User: The target is Lysozyme inhibitor LprI-like N-terminal domain-containing protein.

Target sequence: MKRLFLTLAFLLPAVHANADSLYDKCIQQSDGTNSAWAECGGAWVKRADNALNAAWKKTYGQADGQTKTDLLAEQRLWNSYKEASCKFYANGDWGREGQVLSFPACRAEVIEARTKQLLGYNER

Starting antibody Fv, numbered sequentially along each chain: VH: EVQLVQSGAEVKKPGESLKISCKGSGYTKTPYLIGWVRQMPGKGLEWMGYIFPHSGNTRYSEKFKVQVTISADKSISTAYLQWSSLKASDTAMYYCARAQYYRYYALGMDVWGQGTLVTVSS VL: DIVMTQTPLSLSVTPGQPASISCRSSQSVVLLPGRSALHWYLQKPGQSPQLLIYEASNRASGVPDRFSGSGSGTDFTLKISRVEAEDVGVYYCMQNLYHRATFGQGTKVEIK

Every structure and outcome here is computed, with no lab measurement behind it.

VH N57, in CDR-H2, hydrogen-bonds to the backbone of target W94. How does N57S affect recognition of the target?

Reply: Predicted recognition looks essentially the same, so the starting design remains the running best. The shorter serine loses that bond and only grazes target G95, R96 and E97, which suggests the bond matters little in this design.

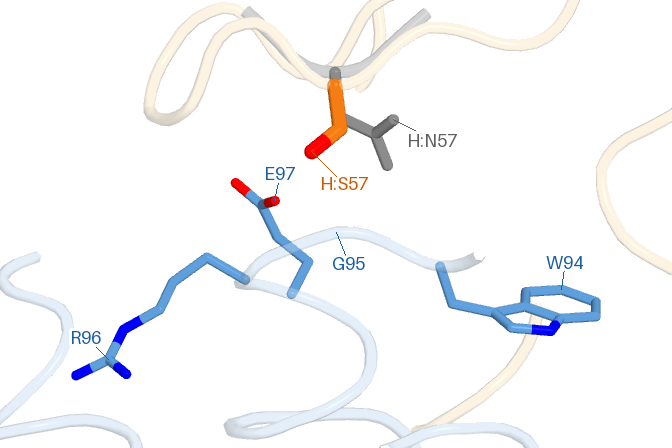
VH N57S, with the old side chain gray, the new one orange, and target W94, G95, R96 and E97 blue. These views use one predicted model apiece and draw its polar contacts as dashes; only those that persist from model to model count as bonds in the text.

User: VH P31, in CDR-H1, rests against target I27, W37 and L101. Is P31G a downgrade from the running best?

Reply: Yes, a large predicted downgrade. The mutant has no reliable pose from which to read contacts. Glycine probably leaves this hydrophobic patch uncovered and loosens a loop that proline stiffens.

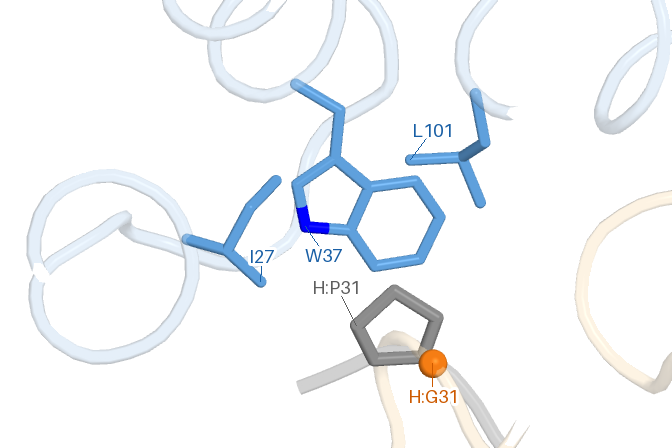
VH P31G laid onto the earlier design's pose, with target I27, W37 and L101.

User: VH Y104, in CDR-H3, lies against target Y89, S102, A105, C106 and E109, and hydrogen-bonds to that glutamate. Which way does affinity move with Y104S?

Reply: Downward, in the prediction. The mutant cannot be placed with confidence, but serine is presumably too small to cover the helical surface that the ring spans.

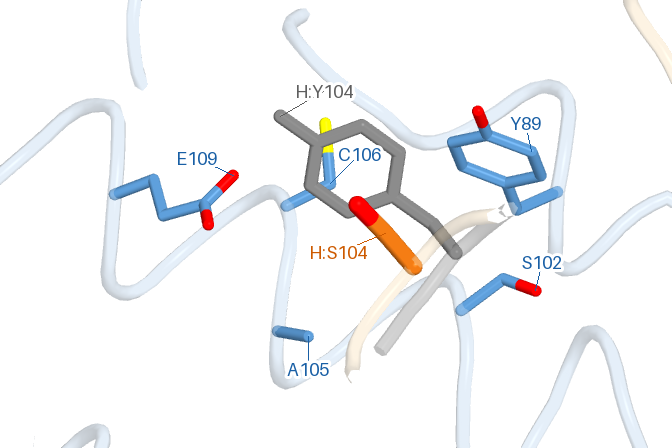
VH Y104S with target Y89, S102, A105, C106 and E109.

User: Neighbouring VH R103 forms salt bridges with target D24 and E109 and touches Y23, W44 and A105. Tell me if R103H together with VH Y104S compromises binding.

Reply: Yes, predicted binding is severely compromised, and no dependable pose emerges. The loss exceeds that of Y104S alone, so the arginine seems to matter too. Histidine, shorter and mostly uncharged, is unlikely to bridge two acidic side chains.

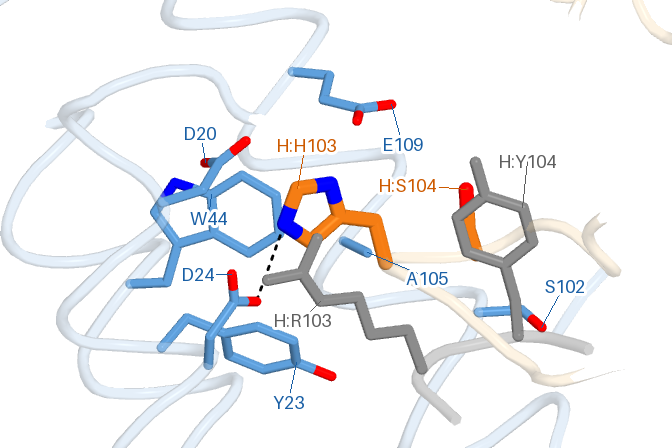
VH R103H and Y104S with target D20, Y23, D24, W44, S102, A105 and E109.

User: VL G34, in CDR-L1, makes no consistent contact with the target. Does G34F show enhanced affinity over the running best?

Reply: Yes, modelled affinity is enhanced, and this mutant becomes the running best. The phenylalanine has no consistent contact either, while the pose shifts and VH R103 leaves target A105. The contacts don't explain the gain, though replacing glycine may restrict the loop's shape.

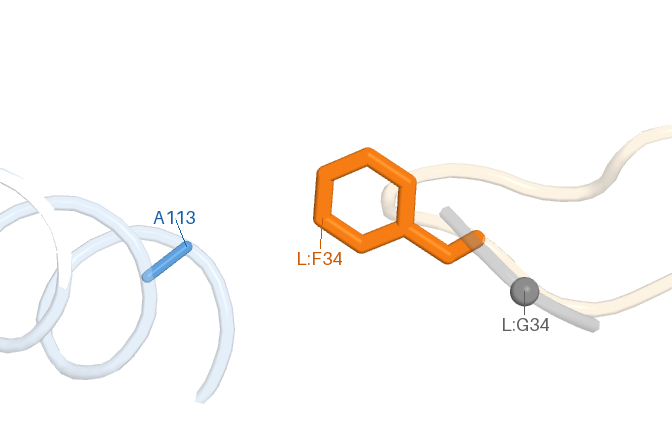
VL G34F near target A113, with the old binder laid onto the new pose.

User: VL Y98, in CDR-L3, now leans on target W94. What does Y98M do to recognition?

Reply: Computed recognition hardly changes, so the mutation is not kept. The pose shifts, and methionine reaches both target F88 and W94. A flexible hydrophobic side chain apparently serves about as well as a ring beside these aromatics.

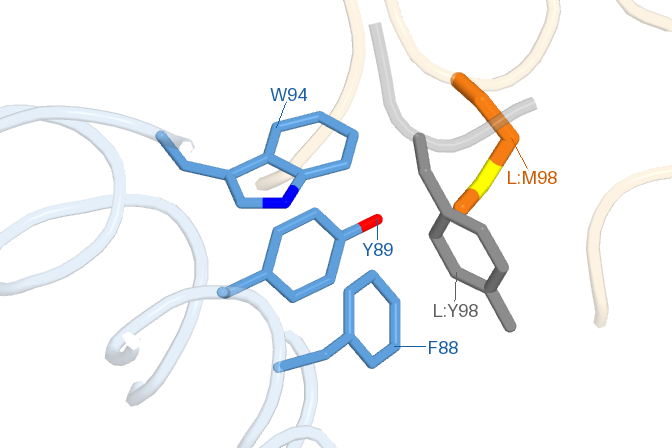
VL Y98M with target F88, Y89 and W94.

User: VH Y104 has its earlier contacts plus a backbone hydrogen bond to target Y89. Should Y104P be considered a downgrade?

Reply: Yes, it is predicted to be one. Proline keeps the backbone bond and most of the packing, but loses target S102 and the hydrogen bond to E109. The pose shifts, bringing some new contacts but breaking others, including VH Y102's bond to target D24. With serine also worse here, the site seems to favor a large side chain.

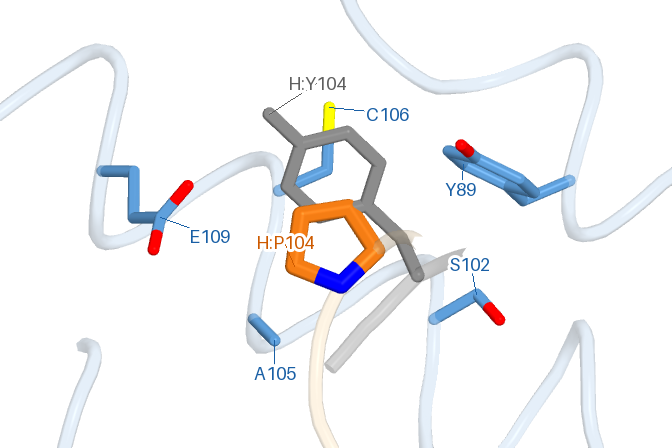
VH Y104P with target Y89, S102, A105, C106 and E109.

User: VL P33, in CDR-L1, only brushes target E109. In which direction does P33L move affinity?

Reply: Predicted affinity moves upward, and P33L joins G34F in the running best. Leucine settles against target E109, plausibly because its longer side chain can reach the nonpolar stem of the glutamate.

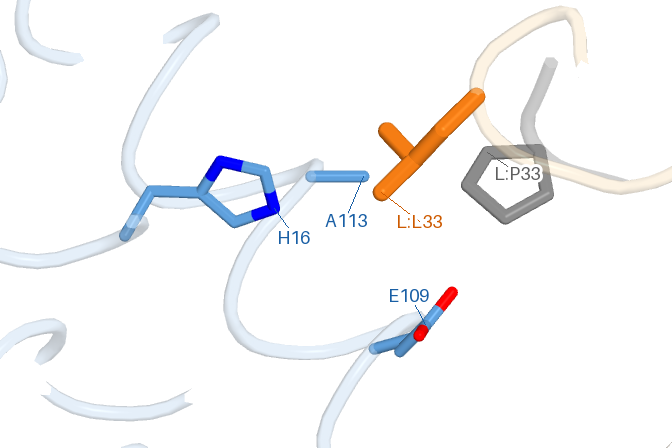
VL P33L with target H16, E109 and A113, the old binder laid onto the new pose.

User: VH P31 still covers target I27, W37 and L101, while VH Y102, in CDR-H3, touches and hydrogen-bonds to target D24. Do P31L and Y102F together compromise binding?

Reply: Yes, modelled binding is badly compromised. Leucine loses target I27, and phenylalanine, lacking the hydroxyl, has no stable contact. As the pose shifts, VH K29, T30 and H54 lose target D31, Q28 and N34, respectively. Either mutation could be responsible, or both.

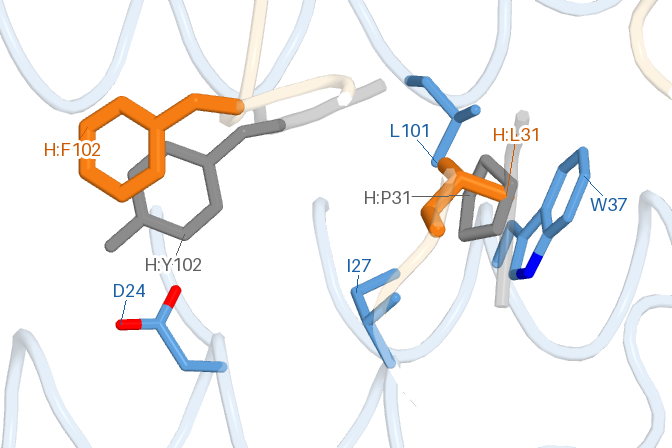
VH P31L and Y102F with target D24, I27, W37 and L101.

User: VL R35, in CDR-L1, forms a salt bridge with target E109. Does R35G, combined with VH P31I at the hydrophobic patch, enhance affinity?

Reply: No, expected affinity is greatly diminished. Isoleucine touches the same three residues as proline, but glycine gives up the salt bridge. The pose shifts, trading contacts at target D31 and N34 for others. The lost charge and an altered CDR-H1 are both plausible causes, and this mutant cannot separate them.

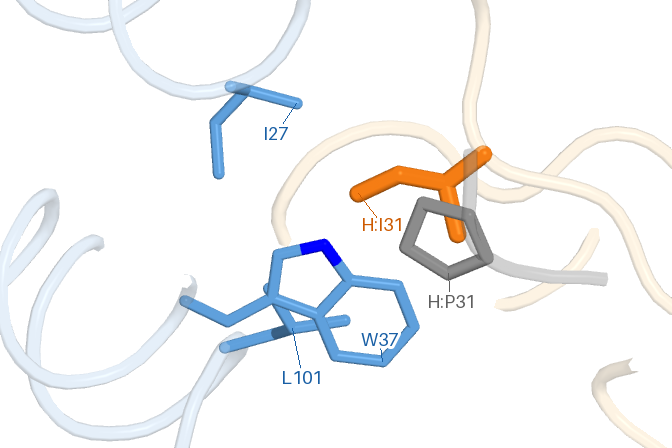
VH P31I with target I27, W37 and L101.

User: VL Y98 still sits against target W94. How does Y98L affect recognition?

Reply: Recognition looks much the same in the prediction, and the running best stands. Like methionine, leucine touches target F88 as well as W94, again suggesting that this position tolerates different hydrophobic shapes.

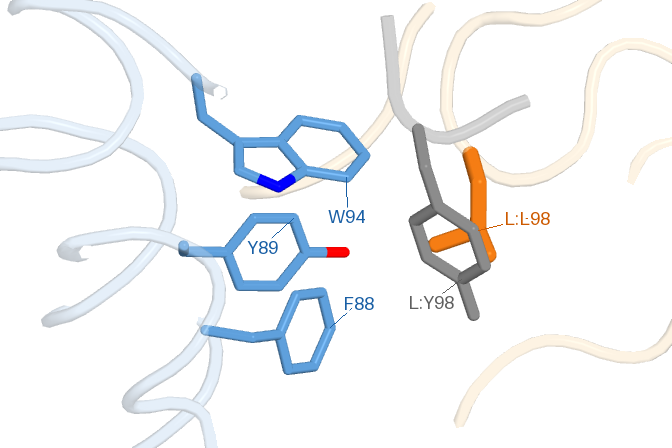
VL Y98L with target F88, Y89 and W94.

User: VH G56, in CDR-H2, has no lasting contact with the target. Is G56S a downgrade?

Reply: No, it is predicted to be a lateral move, and it is not carried forward. Serine also makes no lasting contact, which probably explains the tolerance, although VL Y98 picks up target F88.

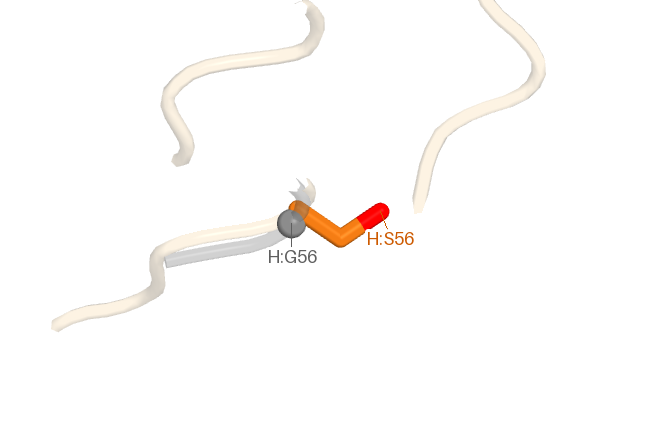
VH G56S, with no target residue close enough to be drawn.

User: VH F52, in CDR-H2, lies against target E97, and VL Y98 against target W94. Where does affinity go with VH F52Y and VL Y98L together?

Reply: Computed affinity goes up, and both enter the running best. Tyrosine stays against target E97, and leucine touches F88 and W94. VH N57 moves its hydrogen bond from the backbone of target W94 to that of D93, VH Y101 gains target E97, and VH Y104 loses its hydrogen bond to target E109. Since Y98L alone is neutral, F52Y probably contributes, by itself or through the pairing. Its hydroxyl shows no hydrogen bond to the target, so the effect may be indirect.

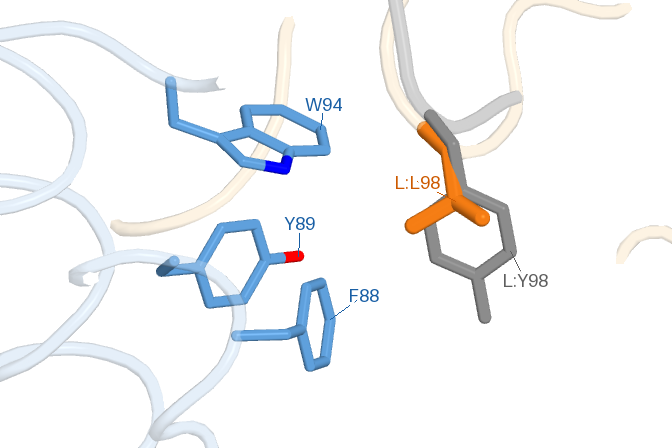
VL Y98L with target F88, Y89 and W94.

User: VH H54, in CDR-H2, hydrogen-bonds to target N34 and rests on W37. Tell me if H54R compromises binding.

Reply: Yes, predicted binding is compromised, so histidine stays. Arginine keeps both contacts and adds target T33 and a bond to the G32 backbone, while VH S55 loses its backbone bond to target E97. That loss, or the cost of ordering a long side chain, may outweigh the additions.

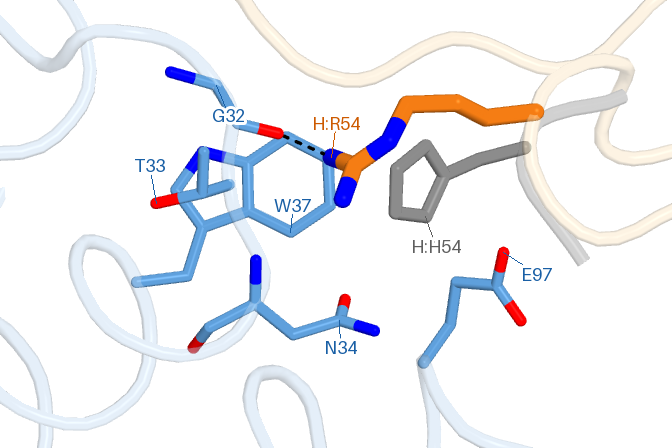
VH H54R with target G32, T33, N34, W37 and E97.

User: VH N57 now bonds to the backbone of target D93 and touches G95. Does N57S enhance affinity in this setting?

Reply: No, modelled affinity is diminished, and asparagine stays. Serine only skims target G95 and E97, and VH H54 loses its bond to target N34, although VL L33 regains packing against target E109 that had lapsed. The same mutation is neutral in the starting design, so asparagine's reach seems to matter more once its surroundings change.

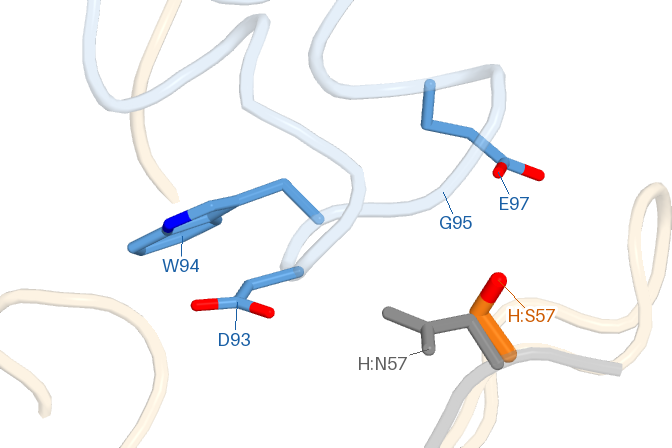
VH N57S with target D93, W94, G95 and E97.

User: Which design is best overall, and what does this target want from a binder?

Reply: The best carries VH F52Y with VL P33L, G34F and Y98L. It is predicted to be far better than the start, with moderate confidence in its interface.

Its sequence: VH: EVQLVQSGAEVKKPGESLKISCKGSGYTKTPYLIGWVRQMPGKGLEWMGYIYPHSGNTRYSEKFKVQVTISADKSISTAYLQWSSLKASDTAMYYCARAQYYRYYALGMDVWGQGTLVTVSS VL: DIVMTQTPLSLSVTPGQPASISCRSSQSVVLLLFRSALHWYLQKPGQSPQLLIYEASNRASGVPDRFSGSGSGTDFTLKISRVEAEDVGVYYCMQNLLHRATFGQGTKVEIK

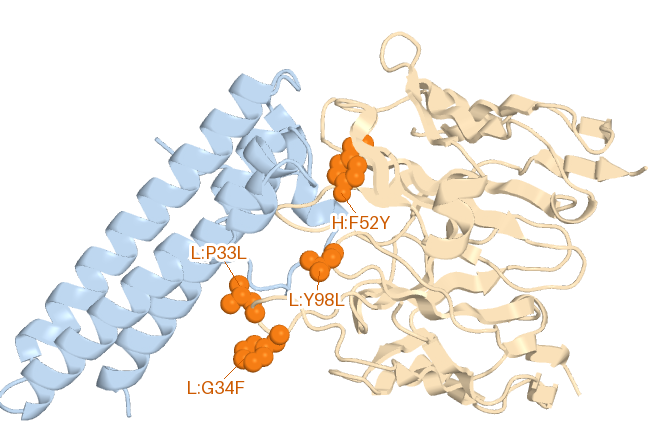
The whole final complex, with the target pale blue, the binder pale orange, and side chains that differ from the start as orange spheres.

The predictions favor an interface carried mainly by VH. In CDR-H3, they favor a large ring at VH 104 across target Y89, S102, A105 and C106, and arginine at VH 103 between target D24 and E109. VH Y101 hydrogen-bonds to target S102. VH Y102 and VL R35 also engage the two acidic residues and look worth keeping, though neither is changed alone.

At VH 31, proline is favored against target I27, W37 and L101. CDR-H2 does best with tyrosine at 52 beside target E97, histidine at 54 by target N34 and W37, and asparagine at 57 reaching the target backbone. In VL, leucine at 33 and phenylalanine at 34 help, perhaps indirectly, while 98 accepts tyrosine, methionine or leucine against target W94.

The predictions argue against glycine at VH 31, serine or proline at VH 104, arginine at VH 54 and, in the improved design, serine at VH 57. Bulkier residues at VH 31 and removal of the salt bridges also look risky, although that evidence comes only from paired mutations.